The target is a peptidoglycan-binding domain-containing protein from an unclassified Kitasatospora. Its site spans helices and loops, mixing aromatic side chains with polar groups and accessible backbone. The binder is a 64-residue helical minibinder. All structures and changes in binding described here are computed predictions rather than measurements.

Target sequence: MKRTKLALKTTFALATAAATLALAAPAQAAQGVSDIGDGYPNSYNSVHCVQTVLNNWVANVVGNPGAQVQEDGIWGPKTKGLVTYFQQVQHNADPSVGVDGIVGPQTGNYMLYSHSQPCYSYIPTYF

Starting binder: SEFVEAYKKHQKLVRELKKSKKLSNEEKKRLYEEFVEALSAFQDGEISFEEYEKLAEKILKEIQ

Computed backbone of the complex, before any changes:
């Protein structure tokens, strides 16, 4: 890793293997990064990373730059819409990706194809 | 394009890591982080796309 910030990622294993069912609803904290979406803290850096990554995706992979959003770090309906769009495409190839407008670890692992360097610290992942 | 190819390799990596039964969770995390670092190095201009492809394919083979 080029950045020491990635080396500082820690686990906040509140309830490890023993509480499997209790972890089902909030099993998003593999790296201690909060989910992003309606009802979550939605820090500036987390939302900005989502916007930057998905703007890159929709413009360069999908080929639809008109669907990009402002990269203002503010969670809103347009950003949620872009997340849902990304999730639908990933779900077609991997049905375990939910289409719920929430960036949890499943969605996050697929989002880090972009070179937004600090974003590994701000987007939740299982790995 | 190189962006599209890198995207496809990343999506494949995630699917292959999720399917792997021979790798521990810690090994999956290490390989994922290594793959993402290679991608970042390519996108930042630190390595060529050809260098990225070699690293990416090596990691994908380790998962198989």
């Amino acid at each position: 890793m080029k950045r020491t910030k990635l080396a500082l990622k820690t686990t906040f294993a509140l309830a490890t293997a023993a509480a499997t069912l209790a972890l089902a609803a909030p099993a998003q904290a593999a790296q201690g990064v909060s989910d992003i979406g309606d009802g979550y803290p939605n820090s500036y850096n987390s939302v900005h990373c989502v916007q930057t990554v998905l703007n890159n995706w929709v413009a360069n992979v999908v080929g639809n730059p008109g669907a990009q959003v402002q990269e203002d770090g503010i969670w809103g309906p347009k950003t949620k819409g872009l997340v849902t769009y990304f999730q639908q495409v990933q779900h077609n190839a991997d049905p375990s990706v939910g289409v719920d407008g929430i960036v949890g670890p499943q969605t996050g692992n697929y989002m880090l194809y972009s070179h937004s360097q600090p974003c590994y610290s701000y987007i939740p992942t299982y790995f | 394009s190189e962006f599209v190819e890198a995207y496809k390799k990343h999506q494949k990596l995630v699917r292959e890591l999720k399917k792997s039964k021979k790798l521990s969770n810690e090994e999956k995390k290490r390989l994922y982080e290594e793959f993402v670092e290679a991608l970042s190095a390519f996108q930042d201009g630190e390595i060529s796309f050809e260098e990225y492809e070699k690293l990416a394919e090596k990691i994908l083979k380790e998962i198989q």

The binder's first helix runs past target Trp57, Gln90, Tyr110 and Asp94, while its second meets target His115 and Tyr120. Both reach target Asn109, Tyr113 and Phe127. Each variant is made from and compared with the current lead, initially the starting binder.

The first variant changes tyrosine 7 to tryptophan and lysine 29 to isoleucine. Binder Tyr7, in the first helix, hydrogen-bonds to target Trp57 and Gln90 and lies against Trp57, Val61 and Tyr113; binder Lys29 touches target Phe127. The computed effect is neutral, and the lead stays. Tryptophan loses the hydrogen bonds but keeps the packing and adds target Val89, which may compensate.

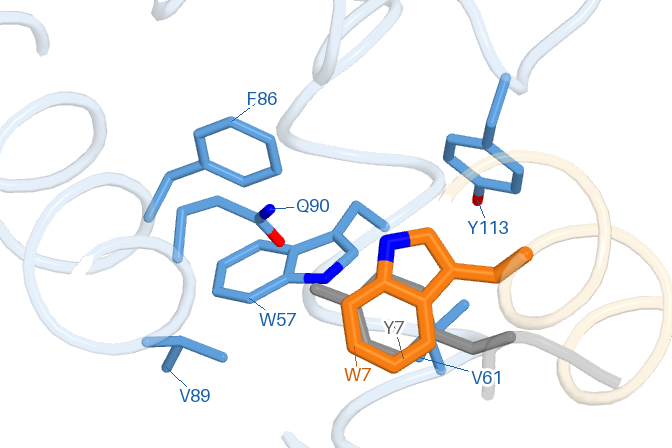
Tyrosine 7 to tryptophan, with the old side chain gray, the new one orange, and target residues including Trp57, Val89 and Tyr113 blue. These views use one predicted model apiece and draw its polar contacts as dashes; the description keeps to bonds found in a majority of the models.

Histidine 10 to glutamine comes with glutamate 33 to aspartate. Binder His10 hydrogen-bonds to the target's Asn109 backbone amid Tyr110, Leu112 and Tyr113, while binder Glu33 hydrogen-bonds to target Tyr120. The pair is computed to be unfavorable. Glutamine keeps the backbone bond but rests only against target Tyr113, and the shorter aspartate misses Tyr120. Either loss could matter.

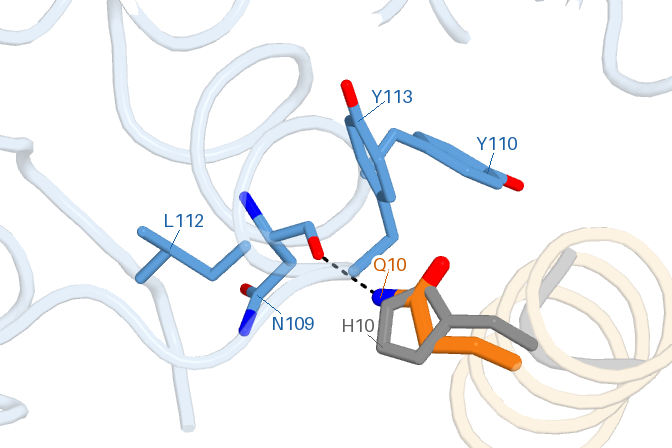
Histidine 10 to glutamine, beside target Asn109, Tyr110, Leu112 and Tyr113.

Next come lysine 18 to glutamate and tyrosine 32 to phenylalanine. Binder Lys18 forms a salt bridge with target Asp94 and hydrogen-bonds to Ser96 and Gln106. Binder Tyr32, in the second helix, hydrogen-bonds to target Asn109 and contacts Leu112, Tyr120 and Phe127. This is computed to be strongly unfavorable. Glutamate puts like charge near target Asp94, and phenylalanine lacks the hydroxyl that bonded to Asn109, so both plausibly contribute.

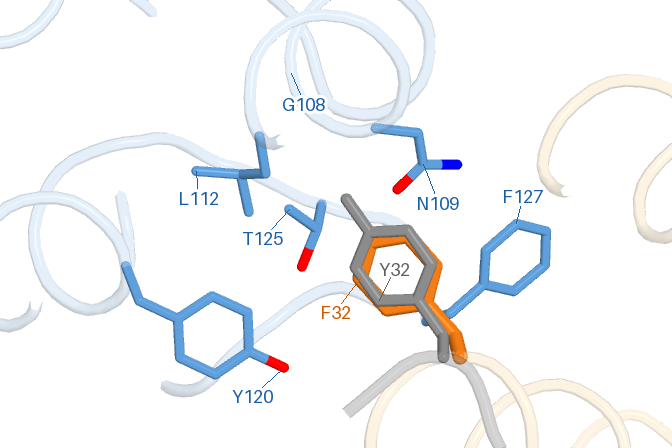
Tyrosine 32 to phenylalanine, among target Asn109, Leu112, Tyr120 and Phe127.

Tyrosine 32 to glutamate replaces the same ring at target Asn109, while glutamate 46 to tryptophan alters a loop residue without a stable target contact. The result is computed to be highly unfavorable. No reliable binding arrangement emerges, so contacts cannot explain it.

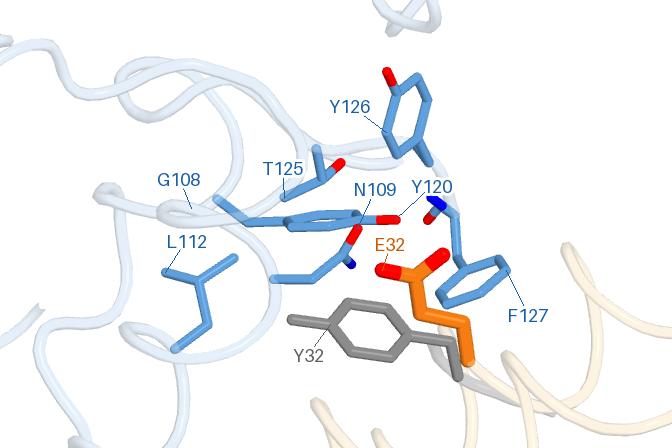
Tyrosine 32 to glutamate, overlaid on the lead's pose near target Asn109, Tyr120 and Phe127.

Another variant combines tyrosine 7 to asparagine, at the target's Trp57 patch, with leucine 39 to isoleucine, where leucine touches target Tyr113. It is computed to be unfavorable. Asparagine reaches only target Val61, isoleucine meets Leu112 instead of Tyr113, and the binder shifts. Lost aromatic packing is a likely cause.

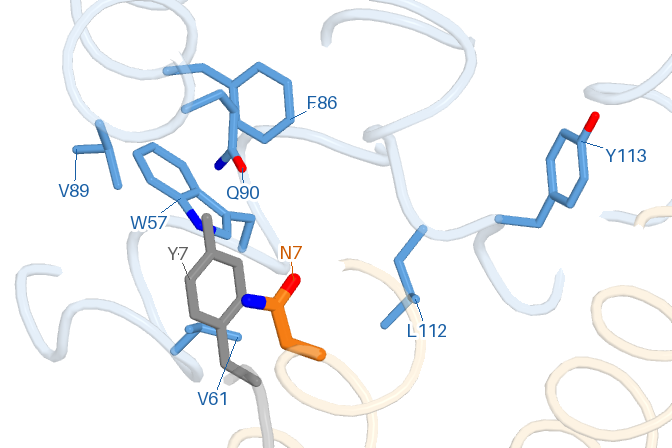
Tyrosine 7 to asparagine, with target Trp57, Val61, Gln90 and Tyr113.

Tyrosine 7 to isoleucine and lysine 29 to arginine revisit the contacts with target Trp57 and Phe127, respectively. Together they are computed to be strongly unfavorable. Arginine gains a bond to the target's Phe127 backbone, but isoleucine loses Trp57 and Gln90, and the binder moves. Hydrophobicity alone seems insufficient at position 7.

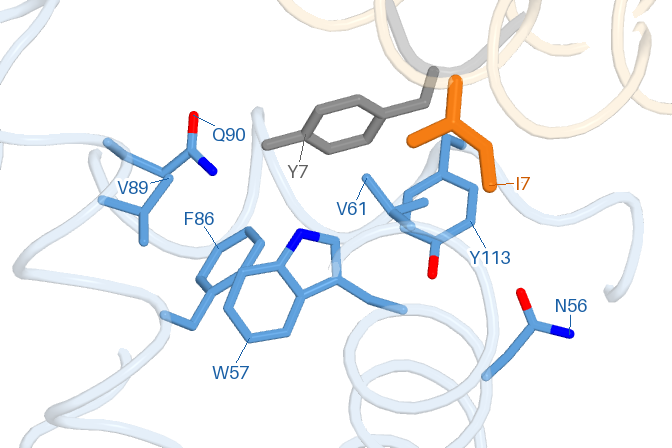
Tyrosine 7 to isoleucine, near target Trp57, Val61 and Tyr113.

Histidine 10 to alanine, at the target's Asn109 backbone, accompanies isoleucine 63 to valine, a third-helix position without lasting target contact. The computed effect is unfavorable. Alanine touches only target Leu112, valine stays unengaged, and the binder settles differently, suggesting that histidine helps seat the first helix.

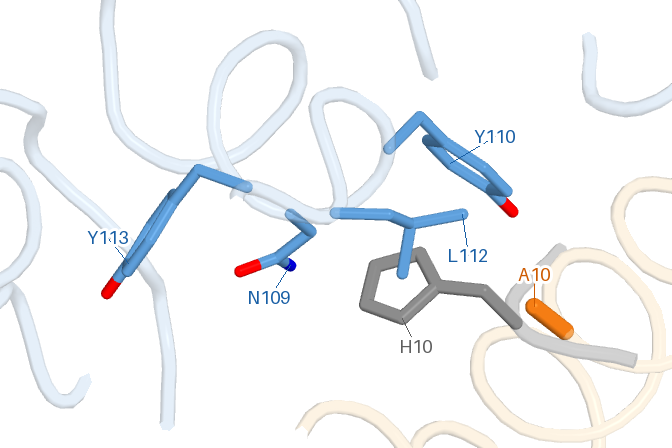
Histidine 10 to alanine, with target Asn109, Tyr110, Leu112 and Tyr113.

Valine 14 to arginine is paired with glutamate 37 to methionine. Binder Val14 sits against target Asn109 and Tyr110; binder Glu37 has no consistent target partner. This variant is computed to be very unfavorable. The binder cannot be placed with confidence, so crowding by the long arginine is only a guess.

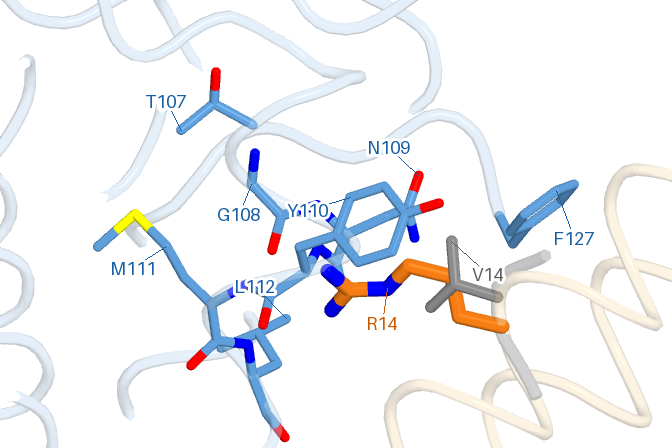
Valine 14 to arginine, overlaid on the lead's pose beside target Asn109 and Tyr110.

In the second helix, glutamate 33 to glutamine changes a partner of target Tyr120, and valine 36 to phenylalanine changes a residue grazing target Leu112. Predicted binding is essentially unchanged, and neither is kept. Glutamine preserves the hydrogen bond, hinting that charge is dispensable there. Phenylalanine spreads across target Leu112, His115, Gln117 and Tyr120 without evident net benefit.

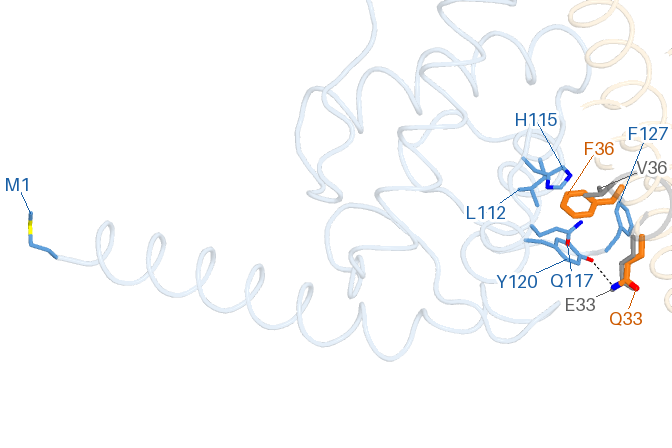
Valine 36 to phenylalanine and glutamate 33 to glutamine, with target Leu112, His115, Gln117 and Tyr120.

Tyrosine 7 to glutamate and glutamate 33 to aspartate alter hydrogen-bond partners of target Trp57 and Tyr120, respectively. The combination is computed to be strongly unfavorable. Position 7 retains only target Val61 and Tyr113, and aspartate disengages. A charge against that largely nonpolar patch probably adds to the cost.

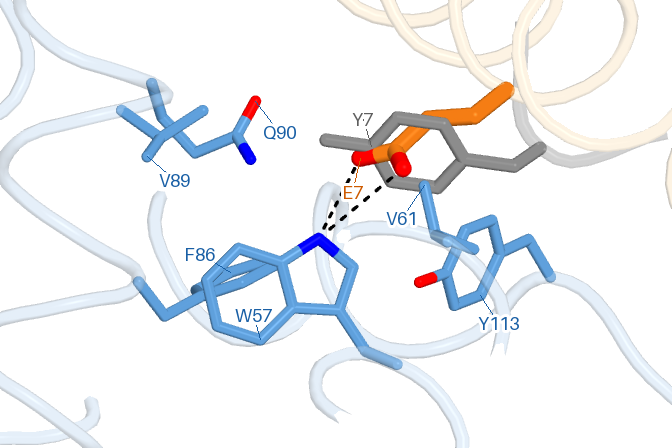
Tyrosine 7 to glutamate, facing target Trp57, Val61 and Tyr113.

Glutamine 11 to glutamate comes with leucine 17 to isoleucine. Binder Gln11 hydrogen-bonds to target Gln90 and touches Tyr110; binder Leu17 meets target Phe127. The computed outcome is highly unfavorable. Both replacements keep those contacts, yet the binder shifts and its Tyr7 loses its hydrogen bonds. The new charge or altered branching may disturb how the helix sits.

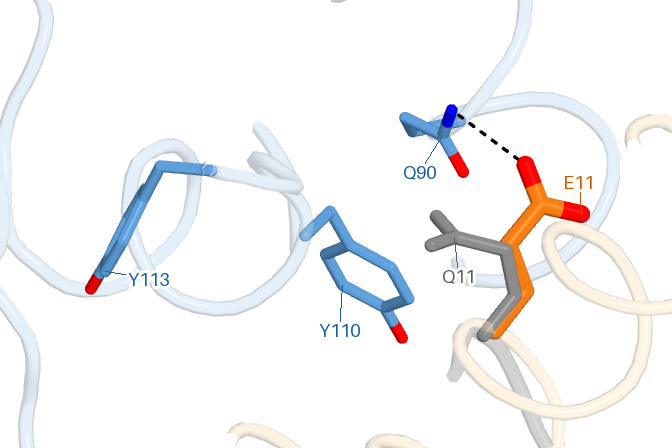
Glutamine 11 to glutamate, with target Gln90, Tyr110 and Tyr113.

Histidine 10 to tyrosine and glutamate 33 to tryptophan enlarge residues bonded to target Asn109 and Tyr120, respectively. They are computed to be unfavorable together. Both rings add backbone hydrogen bonds, but binder Tyr7 loses its bond to target Trp57, and binder Tyr32 leaves target Tyr120. The bulk may compromise neighboring contacts.

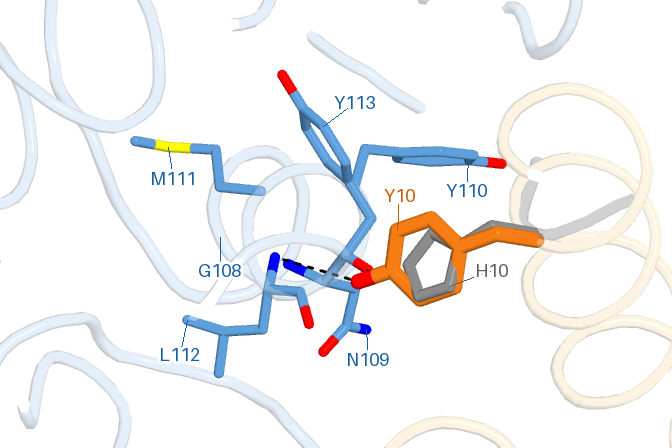
Histidine 10 to tyrosine, with the earlier binder overlaid on the new pose near target Asn109 and Leu112.

The next mutations are phenylalanine 3 to glutamine and glutamine 43 to glutamate. Binder Phe3 has no stable target contact; binder Gln43 hydrogen-bonds to the target's backbone at Tyr113 and His115. The variant is computed to be favorable and becomes the current lead. Glutamate bonds to target Ser114 and the backbone of His115 and Ser116, while binder Gln3 only brushes the surface. A carboxylate may suit this loop's hydrogen-bond donors, though neither mutation is tested alone.

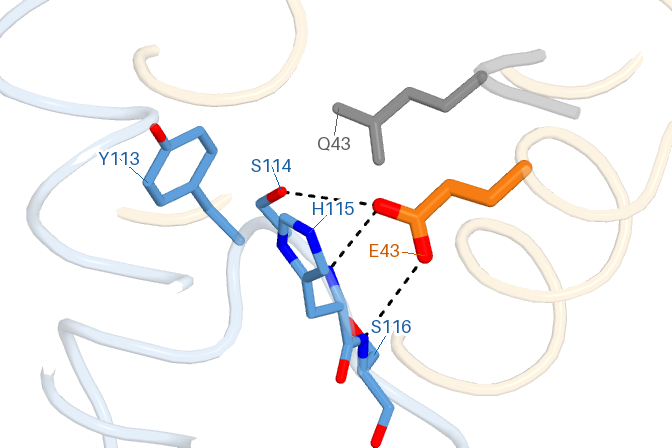
Glutamine 43 to glutamate, beside target Tyr113, Ser114, His115 and Ser116.

Valine 4 to methionine changes a residue skimming target Asn60 and Val61, and glutamate 33 to methionine changes one bonded to target Tyr120. Against the new lead, this is computed to be unfavorable. The methionines contact target Val61 and Tyr120, but the Tyr120 hydrogen bond disappears, as does binder Glu43's bond to target Ser114. Packing apparently fails to replace them.

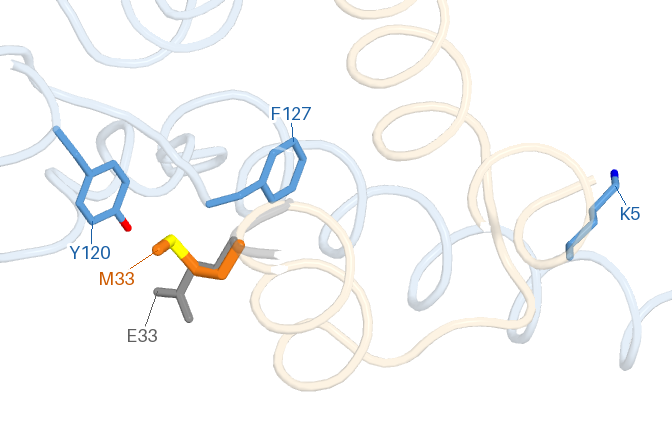
Glutamate 33 to methionine, near target Tyr120 and Phe127.

Valine 36 to isoleucine and leucine 39 to glutamine affect residues now resting on target Ser116 and Tyr113, respectively. The computed effect is favorable, and both are carried forward. Isoleucine adds target Tyr120, while glutamine keeps the Tyr113 contact and bonds to its backbone. Binder Gln3 also gains a bond to target Asn60. Any of these additions could contribute.

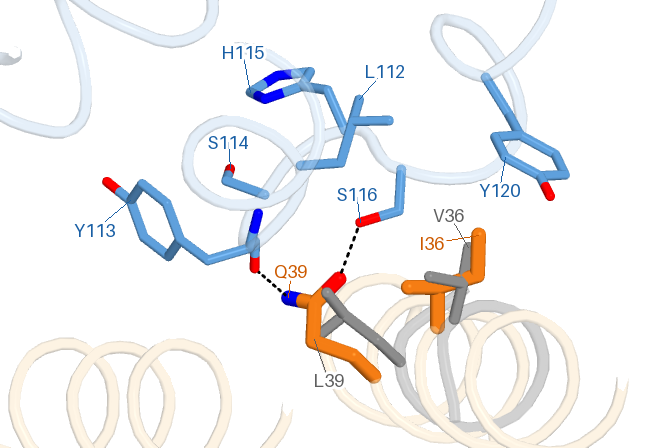
Leucine 39 to glutamine and valine 36 to isoleucine, with target Tyr113, Ser116 and Tyr120.

Valine 14 to asparagine, against target Asn109 and Tyr110, is combined with glutamine 39 to aspartate, at the target's Tyr113 backbone. This is computed to be strongly unfavorable. Asparagine bonds to target Asn109, but binder Tyr32 loses its bond to that side chain, and aspartate drops the backbone bond. Competition for Asn109 and the cost of burying polar groups are possible reasons.

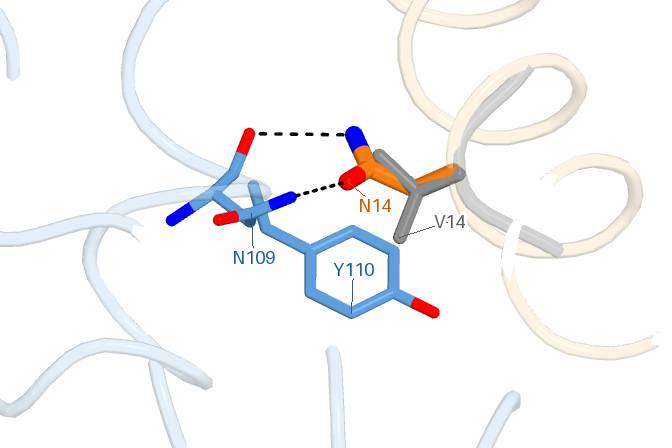
Valine 14 to asparagine, with the earlier binder overlaid on the new pose beside target Asn109 and Tyr110.

Serine 1 to threonine accompanies glutamate 43 to phenylalanine. Binder Ser1 grazes target Asn60, and binder Glu43 bonds to target Ser114 and the His115 backbone. The pair is computed to be neutral, leaving the lead in place. Threonine remains peripheral, while phenylalanine lies against target Tyr113 and Ser114, perhaps trading hydrogen bonds for comparable packing.

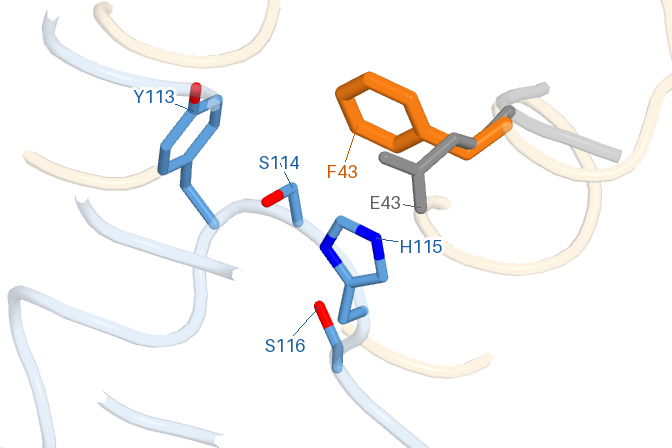
Glutamate 43 to phenylalanine, with target Tyr113, Ser114 and His115.

The best design carries phenylalanine 3 to glutamine, valine 36 to isoleucine, leucine 39 to glutamine and glutamine 43 to glutamate. Relative to the start it is computed to be strongly favorable, with a confidently predicted interface.

Final binder: SEQVEAYKKHQKLVRELKKSKKLSNEEKKRLYEEFIEAQSAFEDGEISFEEYEKLAEKILKEIQ

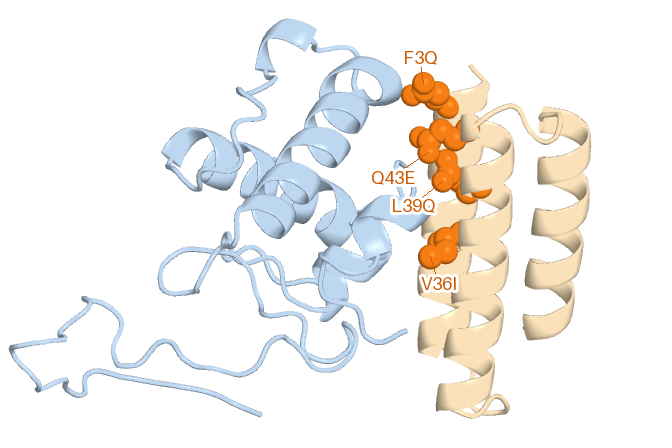
The final complex, with the target pale blue, the binder pale orange, and side chains that differ from the start as orange spheres.

Because mutations come in pairs, preferences at single positions are inferences. In the binder's first helix, the predictions favor an aromatic ring at 7 against target Trp57, histidine at 10, neutral glutamine at 11, compact valine at 14, and lysine at 18 facing target Asp94. In the second, they favor tyrosine at 32 for target Asn109 and glutamate or glutamine at 33 for target Tyr120.

The predicted gains lie around that core: glutamine at binder position 3, isoleucine at 36, and glutamine at 39 and glutamate at 43 bonding to the target's Tyr113 to His115 loop, with phenylalanine also tolerated at 43. The predictions argue against removing the rings at 7, 10 and 32, placing acids at 7, 11, 18, 32 or 39, making 14 polar, and adding contacts at the expense of the core's hydrogen bonds.